Designing a Minibinder Against the Putative Lipoprotein MIP_01412

The target is the putative lipoprotein MIP_01412 from Mycobacteriaceae, and the binder is a minibinder of 67 residues.

Target sequence: MRNRTVAAGAVLTAALLGACTSHPPTHISSTASVTVNGHDRTFHIVKCGQVQWTRMIDIGSEFSGAKVVVDENAQPATTQSVRIRNVGGFSGMYSQGGDGNADMSMTGDKFTVSGTANGYQTDKPSEPAAATFKIVVTC
Starting binder sequence: TIEYLRRLIRQLIEMIREYRRLRRRLENSGLSKNEKNRIRRELRQVEFRMRFIAQELQEALQRIAAQ

The two are predicted to dock like this:
């Protein structure tokens, strides 16, 4: 098994994960507003991290929340992905290059991300659903 | 987090059942080209939801491993 030299690929992946592991509490007390199909939720747990040009914003908890990944090297900065976890009964995602959209603006530490995502109603996972979303978060 | 994992696994099982149902329909002779294309779109939508659930499982397992 000496052909297990996939370390080059693993090194790339490890470098992208470094920000989350190298920053004990990135942040004390913050708020985020997540609106999905007109259902508003306010979250008081926000974790922001960054690896080089990639910003990662985790909102809420495992049962309900959102995750936004921003590519800040692009001009203008672009949303790489948005993942929505059980907000307004919807779970789903947008990824850059796929169906849907995510427009992002930032002013200082405030990020506003809005667009469309595909997924499912959490209680009906066998049926496709779509949602509009708006996420406002301050890191 | 064990309860969240259990929910994700349950959702994944529903997706696998739907995927298998659609695959069986696609293998039936007698479908028009338009019907086959519709089923292929439905399969891609199921695969997308399965990918979302798989990513959630991976993150949940990573949180457990970090404890």
């Amino acid at each position: 098994m000496r052909n297990r030299t996939v370390a080059a690929g693993a090194v790339l992946t490890a470098a992208l994960l470094g920000a989350c592991t190298s920053h004990p509490p990135t942040h004390i007390s913050s708020t985020a507003s997540v609106t999905v199909n007109g259902h508003d939720r306010t979250f008081h747990i926000v974790k922001c991290g960054q690896v080089q040009w990639t910003r990662m914003i985790d909102i809420g908890s495992e049962f309900s929340g959102a995750k936004v990944v921003v590519d800040e090297n692009a001009q203008p900065a672009t949303t790489q992905s948005v993942r929505i976890r059980n907000v307004g009964g919807f779970s789903g995602m947008y990824s850059q290059g796929g169906d849907g959209n995510a427009d992002m603006s930032m002013t200082g530490d405030k990020f506003t991300v809005s667009g469309t995502a595909n997924g499912y109603q959490t209680d009906k996972p066998s049926e496709p659903a779509a949602a509009t979303f708006k996420i406002v978060v301050t890191c | 987090t064990i309860e969240y994992l259990r929910r994700l696994i349950r959702q994944l099982i529903e997706m696998i059942r739907e995927y298998r149902r659609l695959r069986r329909r696609l293998e039936n002779s007698g479908l028009s080209k338009n019907e086959k294309n519709r089923i292929r779109r439905e399969l891609r939508q199921v695969e997308f939801r399965m990918r979302f659930i798989a990513q959630e499982l991976q993150e949940a397992l990573q949180r457990i491993a970090a404890q």

Every structure and every statement about binding below comes from computational prediction; none of it has been measured in a laboratory.

The first design takes the starting binder as its parent and carries the swap F52L. F52 lies on the binder's second helix, where its ring rests against R83, S91, G92, M93 and Y120 of the target. Under F52L, predicted affinity for the target goes down. L52 keeps its contact with R83, G92, M93 and Y120 and gains a hydrogen bond from its own backbone to R83, but it no longer reaches S91. Nearby, the binder's Q11 loses its hydrogen bond to Y120. Leucine is smaller than phenylalanine and has no aromatic ring, so it probably fills this site less well. The parent is unchanged.

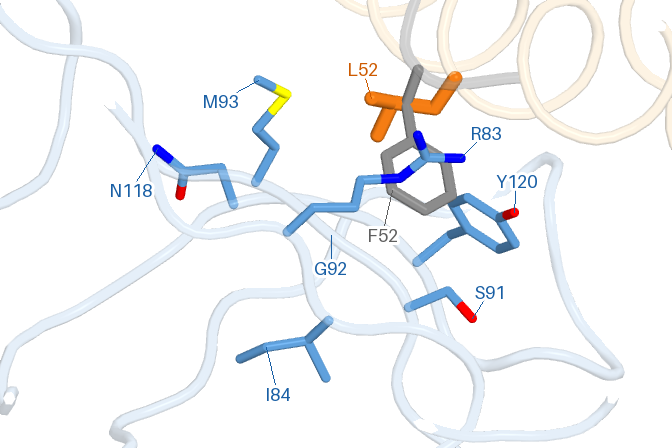
F52L on the binder, with the old side chain in gray, the new one in orange and target residues including R83, S91, G92, M93 and Y120 in blue. Throughout, dashed lines are the polar contacts of just the one model drawn; some don't hold up in repeat predictions, and the text doesn't count them.

The second design carries E42K, also on helix 2. In the parent, E42 has no lasting contact with the target, so this swap reverses a charge at the edge of the interface. E42K probably improves binding, according to the prediction. K42 has no lasting contact either. The visible changes lie elsewhere on the binder: E18 now meets S126, R49 meets E127 and E56 meets R83, while I53 draws away from Y120. These contacts don't show how the lysine itself helps. E42K is carried forward, and the design that holds it becomes the parent.

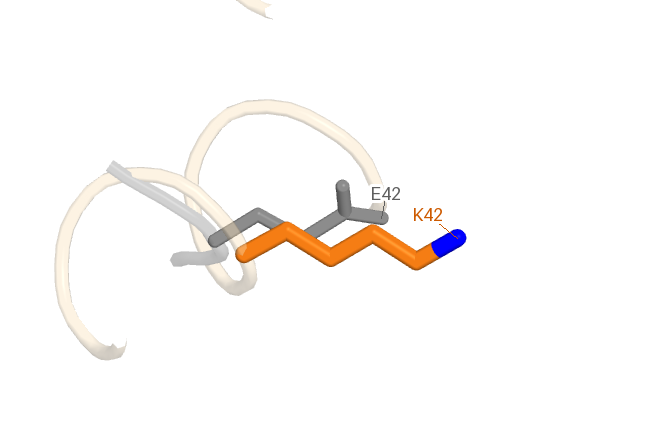
E42K on the binder, with no target residue close enough to be drawn.

The next design tests Y4R on helix 1. Y4 lies against E62 and F63 of the target. The short version for Y4R: likely much worse binding, as modelled. R4 hydrogen-bonds through its side chain to the backbone of E62 and stays in contact with that residue, but it loses F63 and comes close to R85, which carries the same charge. The binder's E3 and R7 lose F63 as well. The likely reason is that a positive charge replaces an aromatic ring beside a positively charged target residue. The parent keeps Y4.

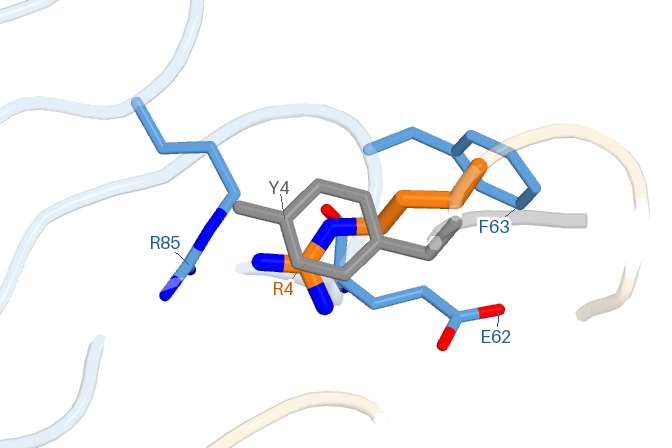
Y4R on the binder, with target residues E62, F63 and R85.

Q11D comes next, on helix 1. Q11 hydrogen-bonds to Y120 and lies against both Y120 and P125. Following Q11D, the predicted binder–target complex shows essentially unchanged binding. The shorter D11 touches only P125, and the binder's E18 loses S126. Going by contacts alone one would expect a loss, so they don't explain this result. The parent keeps Q11.

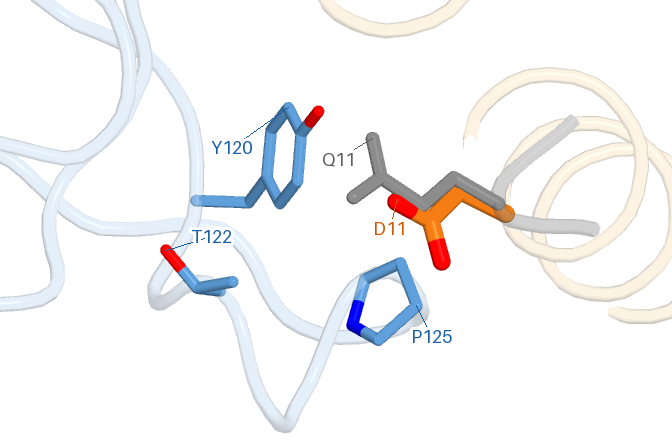
Q11D on the binder, with target residues Y120, T122 and P125.

The following design makes three swaps at once: I2L and R7E on helix 1, and R49N on helix 2. I2 has no lasting contact with the target, and R7 rests against F63. R49 is busier, touching G119, Y120, E127 and P128 and hydrogen-bonding to the backbone of P125 and S126. Under I2L, R7E and R49N together, predicted affinity for the target goes up. L2 and E7 make no lasting contact. N49 hydrogen-bonds to the backbone of G119 and touches G119 and Y120, while K42 now reaches P128. The three residues make fewer contacts than before, so contacts don't account for the gain, and nothing here separates one swap from the others. All three are carried forward in the new parent.

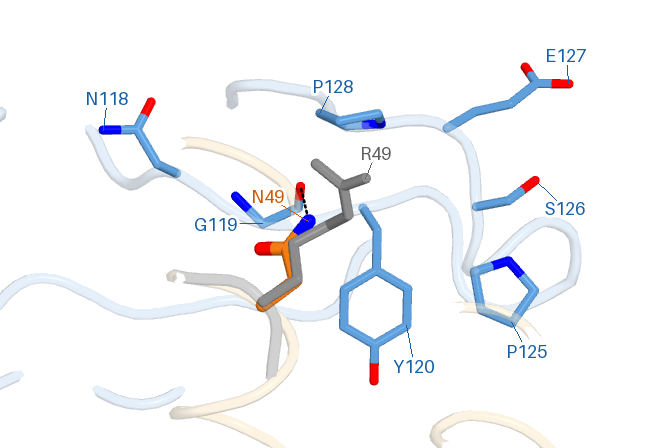
R49N on the binder, with target residues including G119, Y120, P125, S126, E127 and P128.

Three more swaps follow: Y4F, K42E and F48M. In the present parent, Y4 touches E62 and F63 and hydrogen-bonds to the backbone of E62, K42 rests against P128, and F48, on helix 2, covers M93 and N118. The trio Y4F, K42E and F48M probably impairs binding, by prediction. F4 keeps E62 and F63 and adds R85, but gives up the hydrogen bond. E42 only grazes P128, and M48 has no lasting contact. The loss of an aromatic ring at M93 and N118 may be part of the cause, though the three effects can't be separated. The parent stays as it was.

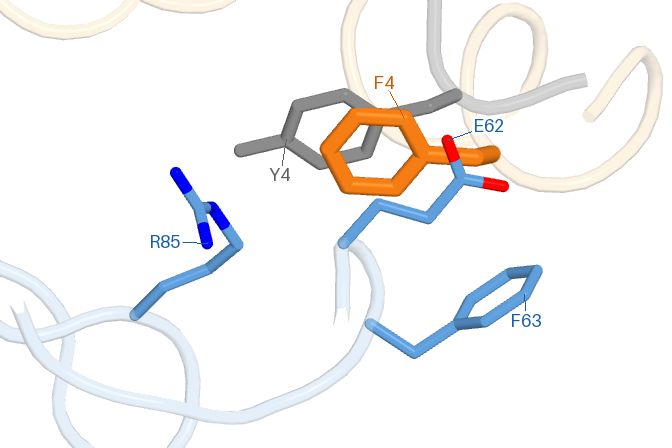
Y4F on the binder, with target residues E62, F63 and R85.

The next design combines F48M, N49M and E56S, all on helix 2. F48 covers M93 and N118, and N49 holds G119 and Y120. E56 forms a salt bridge with R83 and also touches R85. The short version for F48M, N49M and E56S: likely much worse binding, as computed. The binder moves on the target. M48 now meets Y120 and P125, M49 meets R83, S91 and G92, and S56 touches nothing lastingly. Serine has no charge to pair with R83, which may contribute, but the blame can't be divided among the three. The parent is kept.

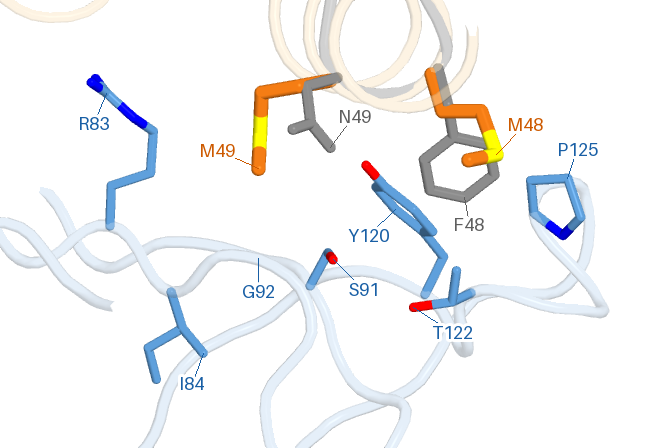
F48M and N49M, with the old binder laid onto the new pose and target residues including R83, S91, G92, Y120 and P125.

Y4W returns to helix 1 as a single swap. Y4 touches E62 and F63 and hydrogen-bonds to the backbone of E62. Following Y4W, the modelled binder–target complex shows essentially unchanged binding. W4 keeps all of this and adds contact with R85. The binder's E56 and E59 each form a salt bridge with R85, while E3 loses F63. Tryptophan, like tyrosine, is a large aromatic residue that can hydrogen-bond, which probably explains why it is tolerated. The parent keeps Y4.

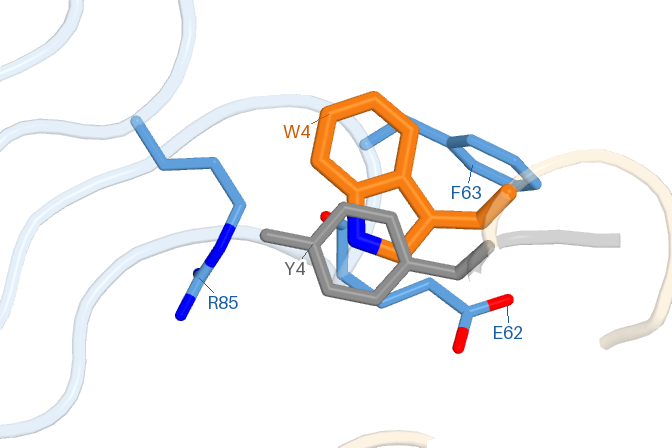
Y4W on the binder, with target residues E62, F63 and R85.

E14M is also on helix 1, where E14 lies against P125. Under E14M, predicted affinity for the target holds roughly steady. M14 still touches P125, and its backbone hydrogen-bonds to S126. The glutamate's charge has no partner on the target here, so losing it probably costs little. The parent keeps E14.

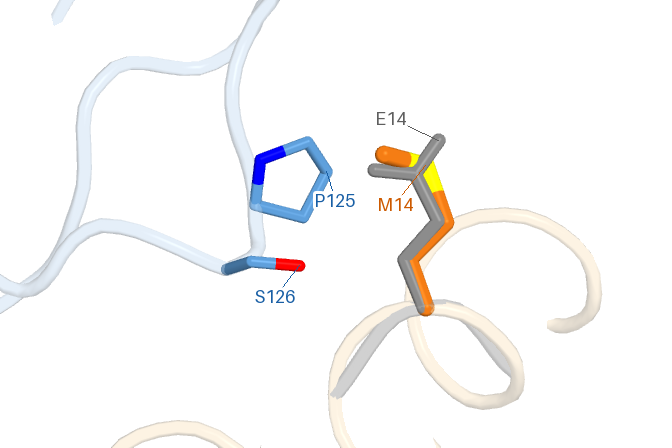
E14M on the binder, with target residues P125 and S126.

The next design joins E3D and E18M, on helix 1, with F52W on helix 2. E3 touches F63, E18 touches S126, and F52 covers R83, S91, G92, M93 and Y120. The combination of E3D, E18M and F52W probably impairs binding, the prediction says. D3 hardly reaches F63, while M18 keeps S126. W52 trades R83 for R85, keeps the other four residues and hydrogen-bonds to the backbone of G92. Since W52 remains well engaged, the contacts don't single out a cause, and the three swaps can't be told apart. The parent is unchanged.

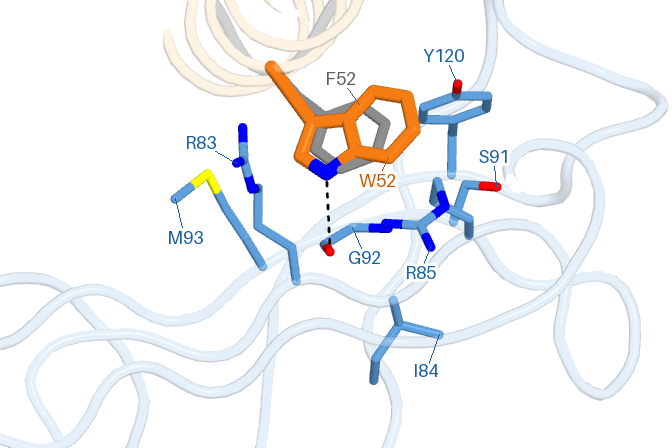
F52W on the binder, with target residues including R83, R85, S91, G92, M93 and Y120.

Another trio follows: Q11E on helix 1, with N49T and R63K on helix 2. Q11 hydrogen-bonds to Y120 and touches Y120 and P125, N49 holds G119 and Y120, and R63 forms a salt bridge with E62. The short version for Q11E, N49T and R63K: likely much worse binding, in the model. The binder moves, and E11 loses its contacts. T49 keeps Y120 and hydrogen-bonds to the backbone of P125, but loses G119. K63 no longer pairs with E62, although it carries the same charge as arginine. The damage is spread across the interface and can't be pinned on one swap. The parent stays.

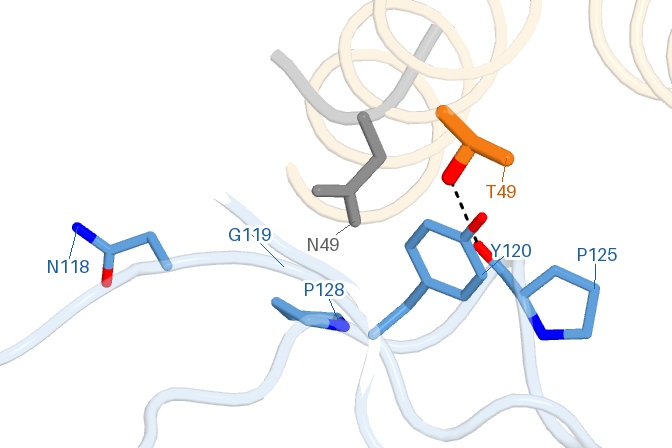
N49T on the binder, with target residues including G119, Y120, P125 and P128.

The next design holds N49D, F52Y and E56K, all on helix 2. N49 holds G119 and Y120, F52 covers the R83, S91, G92, M93 and Y120 patch, and E56 pairs with R83 and touches R85. Following N49D, F52Y and E56K, the predicted binder–target complex shows badly impaired binding. The binder settles in a different position. D49 forms a salt bridge with R83 and a hydrogen bond to Y120, Y52 touches M93 and G119, and K56 comes only marginally near D99. Putting a positive lysine where a glutamate faced two arginines is a plausible cause, but not an isolated one. The parent is kept.

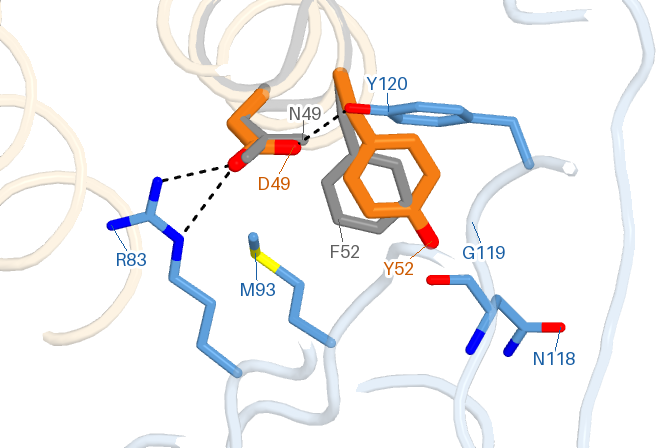
N49D and F52Y, with the old binder laid onto the new pose and target residues R83, M93, N118, G119 and Y120.

Y4M, N49I and I53L come together next. Y4 and N49 hydrogen-bond to the backbone of E62 and G119 respectively, and I53, on helix 2, just brushes Y120. Under Y4M, N49I and I53L, predicted affinity for the target goes down sharply. The model finds no placement it trusts, so there are no new contacts to read. Two polar side chains that hydrogen-bond to the target give way to hydrophobic ones, which may matter, but the swaps can't be separated. The parent stays.

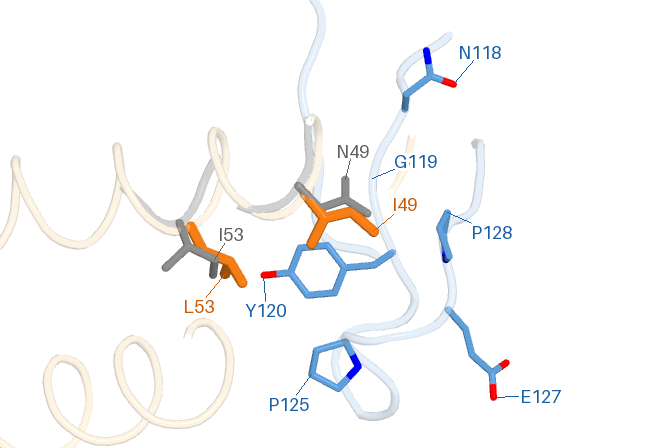
N49I and I53L, with the variant laid onto the earlier design's pose and target residues including G119, Y120 and P128.

Q45E is a single swap on helix 2, where Q45 lies against P128. Q45E probably makes little or no difference to binding, by prediction. E45 still touches P128. K42 loses that same proline and E3 loses F63, while Q55 gains R83 and R10 hydrogen-bonds to the backbone of T122. Glutamate is close to glutamine in size, so contact with an uncharged proline probably survives the added charge. The parent keeps Q45.

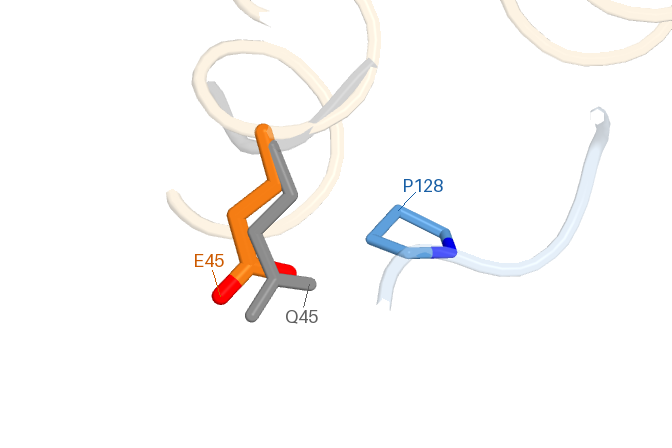
Q45E on the binder, with target residue P128.

The following design makes K42I, F48G and F52D, all on helix 2. K42 touches P128, F48 covers M93 and N118, and F52 covers R83, S91, G92, M93 and Y120. The short version for K42I, F48G and F52D: likely much worse binding, as computed. Again the model offers no reliable placement. Two aromatic rings are gone, one replaced by a bare glycine and the other by a small charged residue, and this probably strips the middle of the interface, though no single swap is isolated. The parent is unchanged.

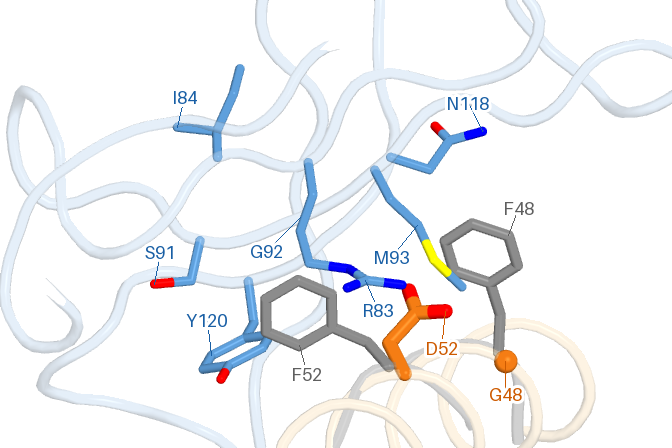
F48G and F52D, with the variant laid onto the earlier design's pose and target residues including R83, S91, G92, M93, N118 and Y120.

F52Y now appears alone. F52 makes the same five contacts as before. Following F52Y, the modelled binder–target complex shows essentially unchanged binding. Y52 keeps all five and hydrogen-bonds to the backbone of I84. Tyrosine preserves the aromatic ring, which is probably why it is tolerated. It also suggests that F52Y alone did not sink its earlier trio with N49D and E56K. The parent keeps F52.

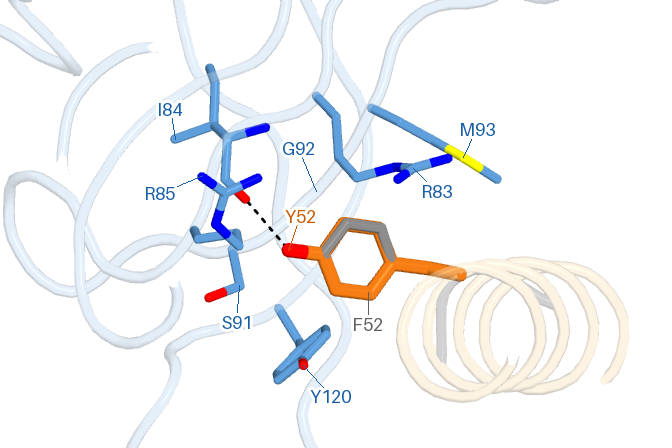
F52Y on the binder, with target residues including R83, I84, S91, G92, M93 and Y120.

N49R puts back the arginine of the starting binder, but beside L2 and E7. N49 hydrogen-bonds to the backbone of G119 and touches G119 and Y120. Under N49R, predicted affinity for the target goes down sharply. No trustworthy placement emerges. Arginine was accommodated here when I2 and R7 were present, so its size and charge alone can't explain the failure; its effect probably depends on its neighbors. The parent keeps N49.

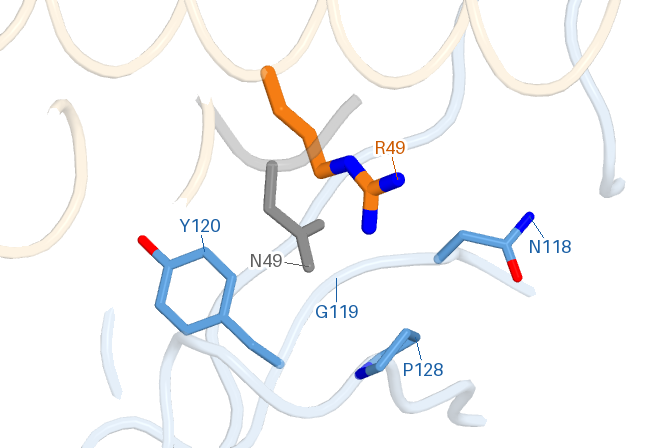
N49R on the binder, with target residues N118, G119, Y120 and P128.

T1S lies in the loop that begins the binder, where T1 rests against E62. T1S probably improves binding, according to the prediction. S1 hydrogen-bonds to E62 through both its backbone and its side chain, R63 now touches E62 as well as pairing with it, and Q55 gains R83. Serine keeps threonine's hydroxyl in a smaller side chain, which may make this easier. T1S is carried forward.

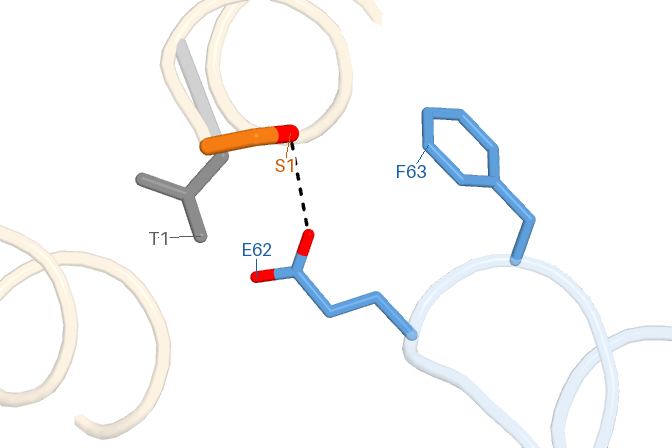
T1S on the binder, with target residues E62 and F63.

That design is the best of the series. It holds T1S, I2L, R7E, E42K and R49N, and it is predicted to bind far better than the starting binder.

Best binder sequence: SLEYLRELIRQLIEMIREYRRLRRRLENSGLSKNEKNRIRRKLRQVEFNMRFIAQELQEALQRIAAQ

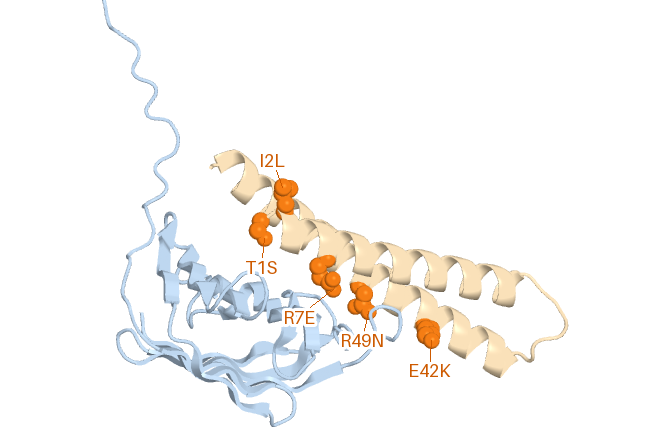
The whole complex, with the target in pale blue, the binder in pale orange and the side chains that differ from the starting binder as orange spheres.

What the predictions favor for this target is an aromatic core flanked by well-placed charges. At position 52, facing R83, S91, G92, M93 and Y120, phenylalanine and tyrosine serve equally well and leucine is worse; tryptophan and aspartate appear only in combinations that lose. Phenylalanine at 48 covers M93 and N118, and methionine and glycine there also appear only in losing combinations. Position 4, against E62 and F63, favors a large aromatic that can hydrogen-bond, tyrosine or tryptophan, and strongly disfavors arginine.

Position 49 looks the most sensitive. Asparagine, holding G119 and Y120, is much preferred to arginine in the present background, and every other replacement tried there came in a losing group. Glutamate at 56 suits R83 and R85, and arginine at 63 suits E62, though both were tested only alongside other swaps. Lysine is favored over glutamate at 42, and serine over threonine at 1. Positions 14 and 45 tolerate change, as does 11 when glutamine becomes aspartate.

The things to avoid, on these predictions, are added positive charge near R83 and R85, loss of the aromatic rings at 48 and 52, and the assumption that a residue tolerated in one background will be tolerated in another.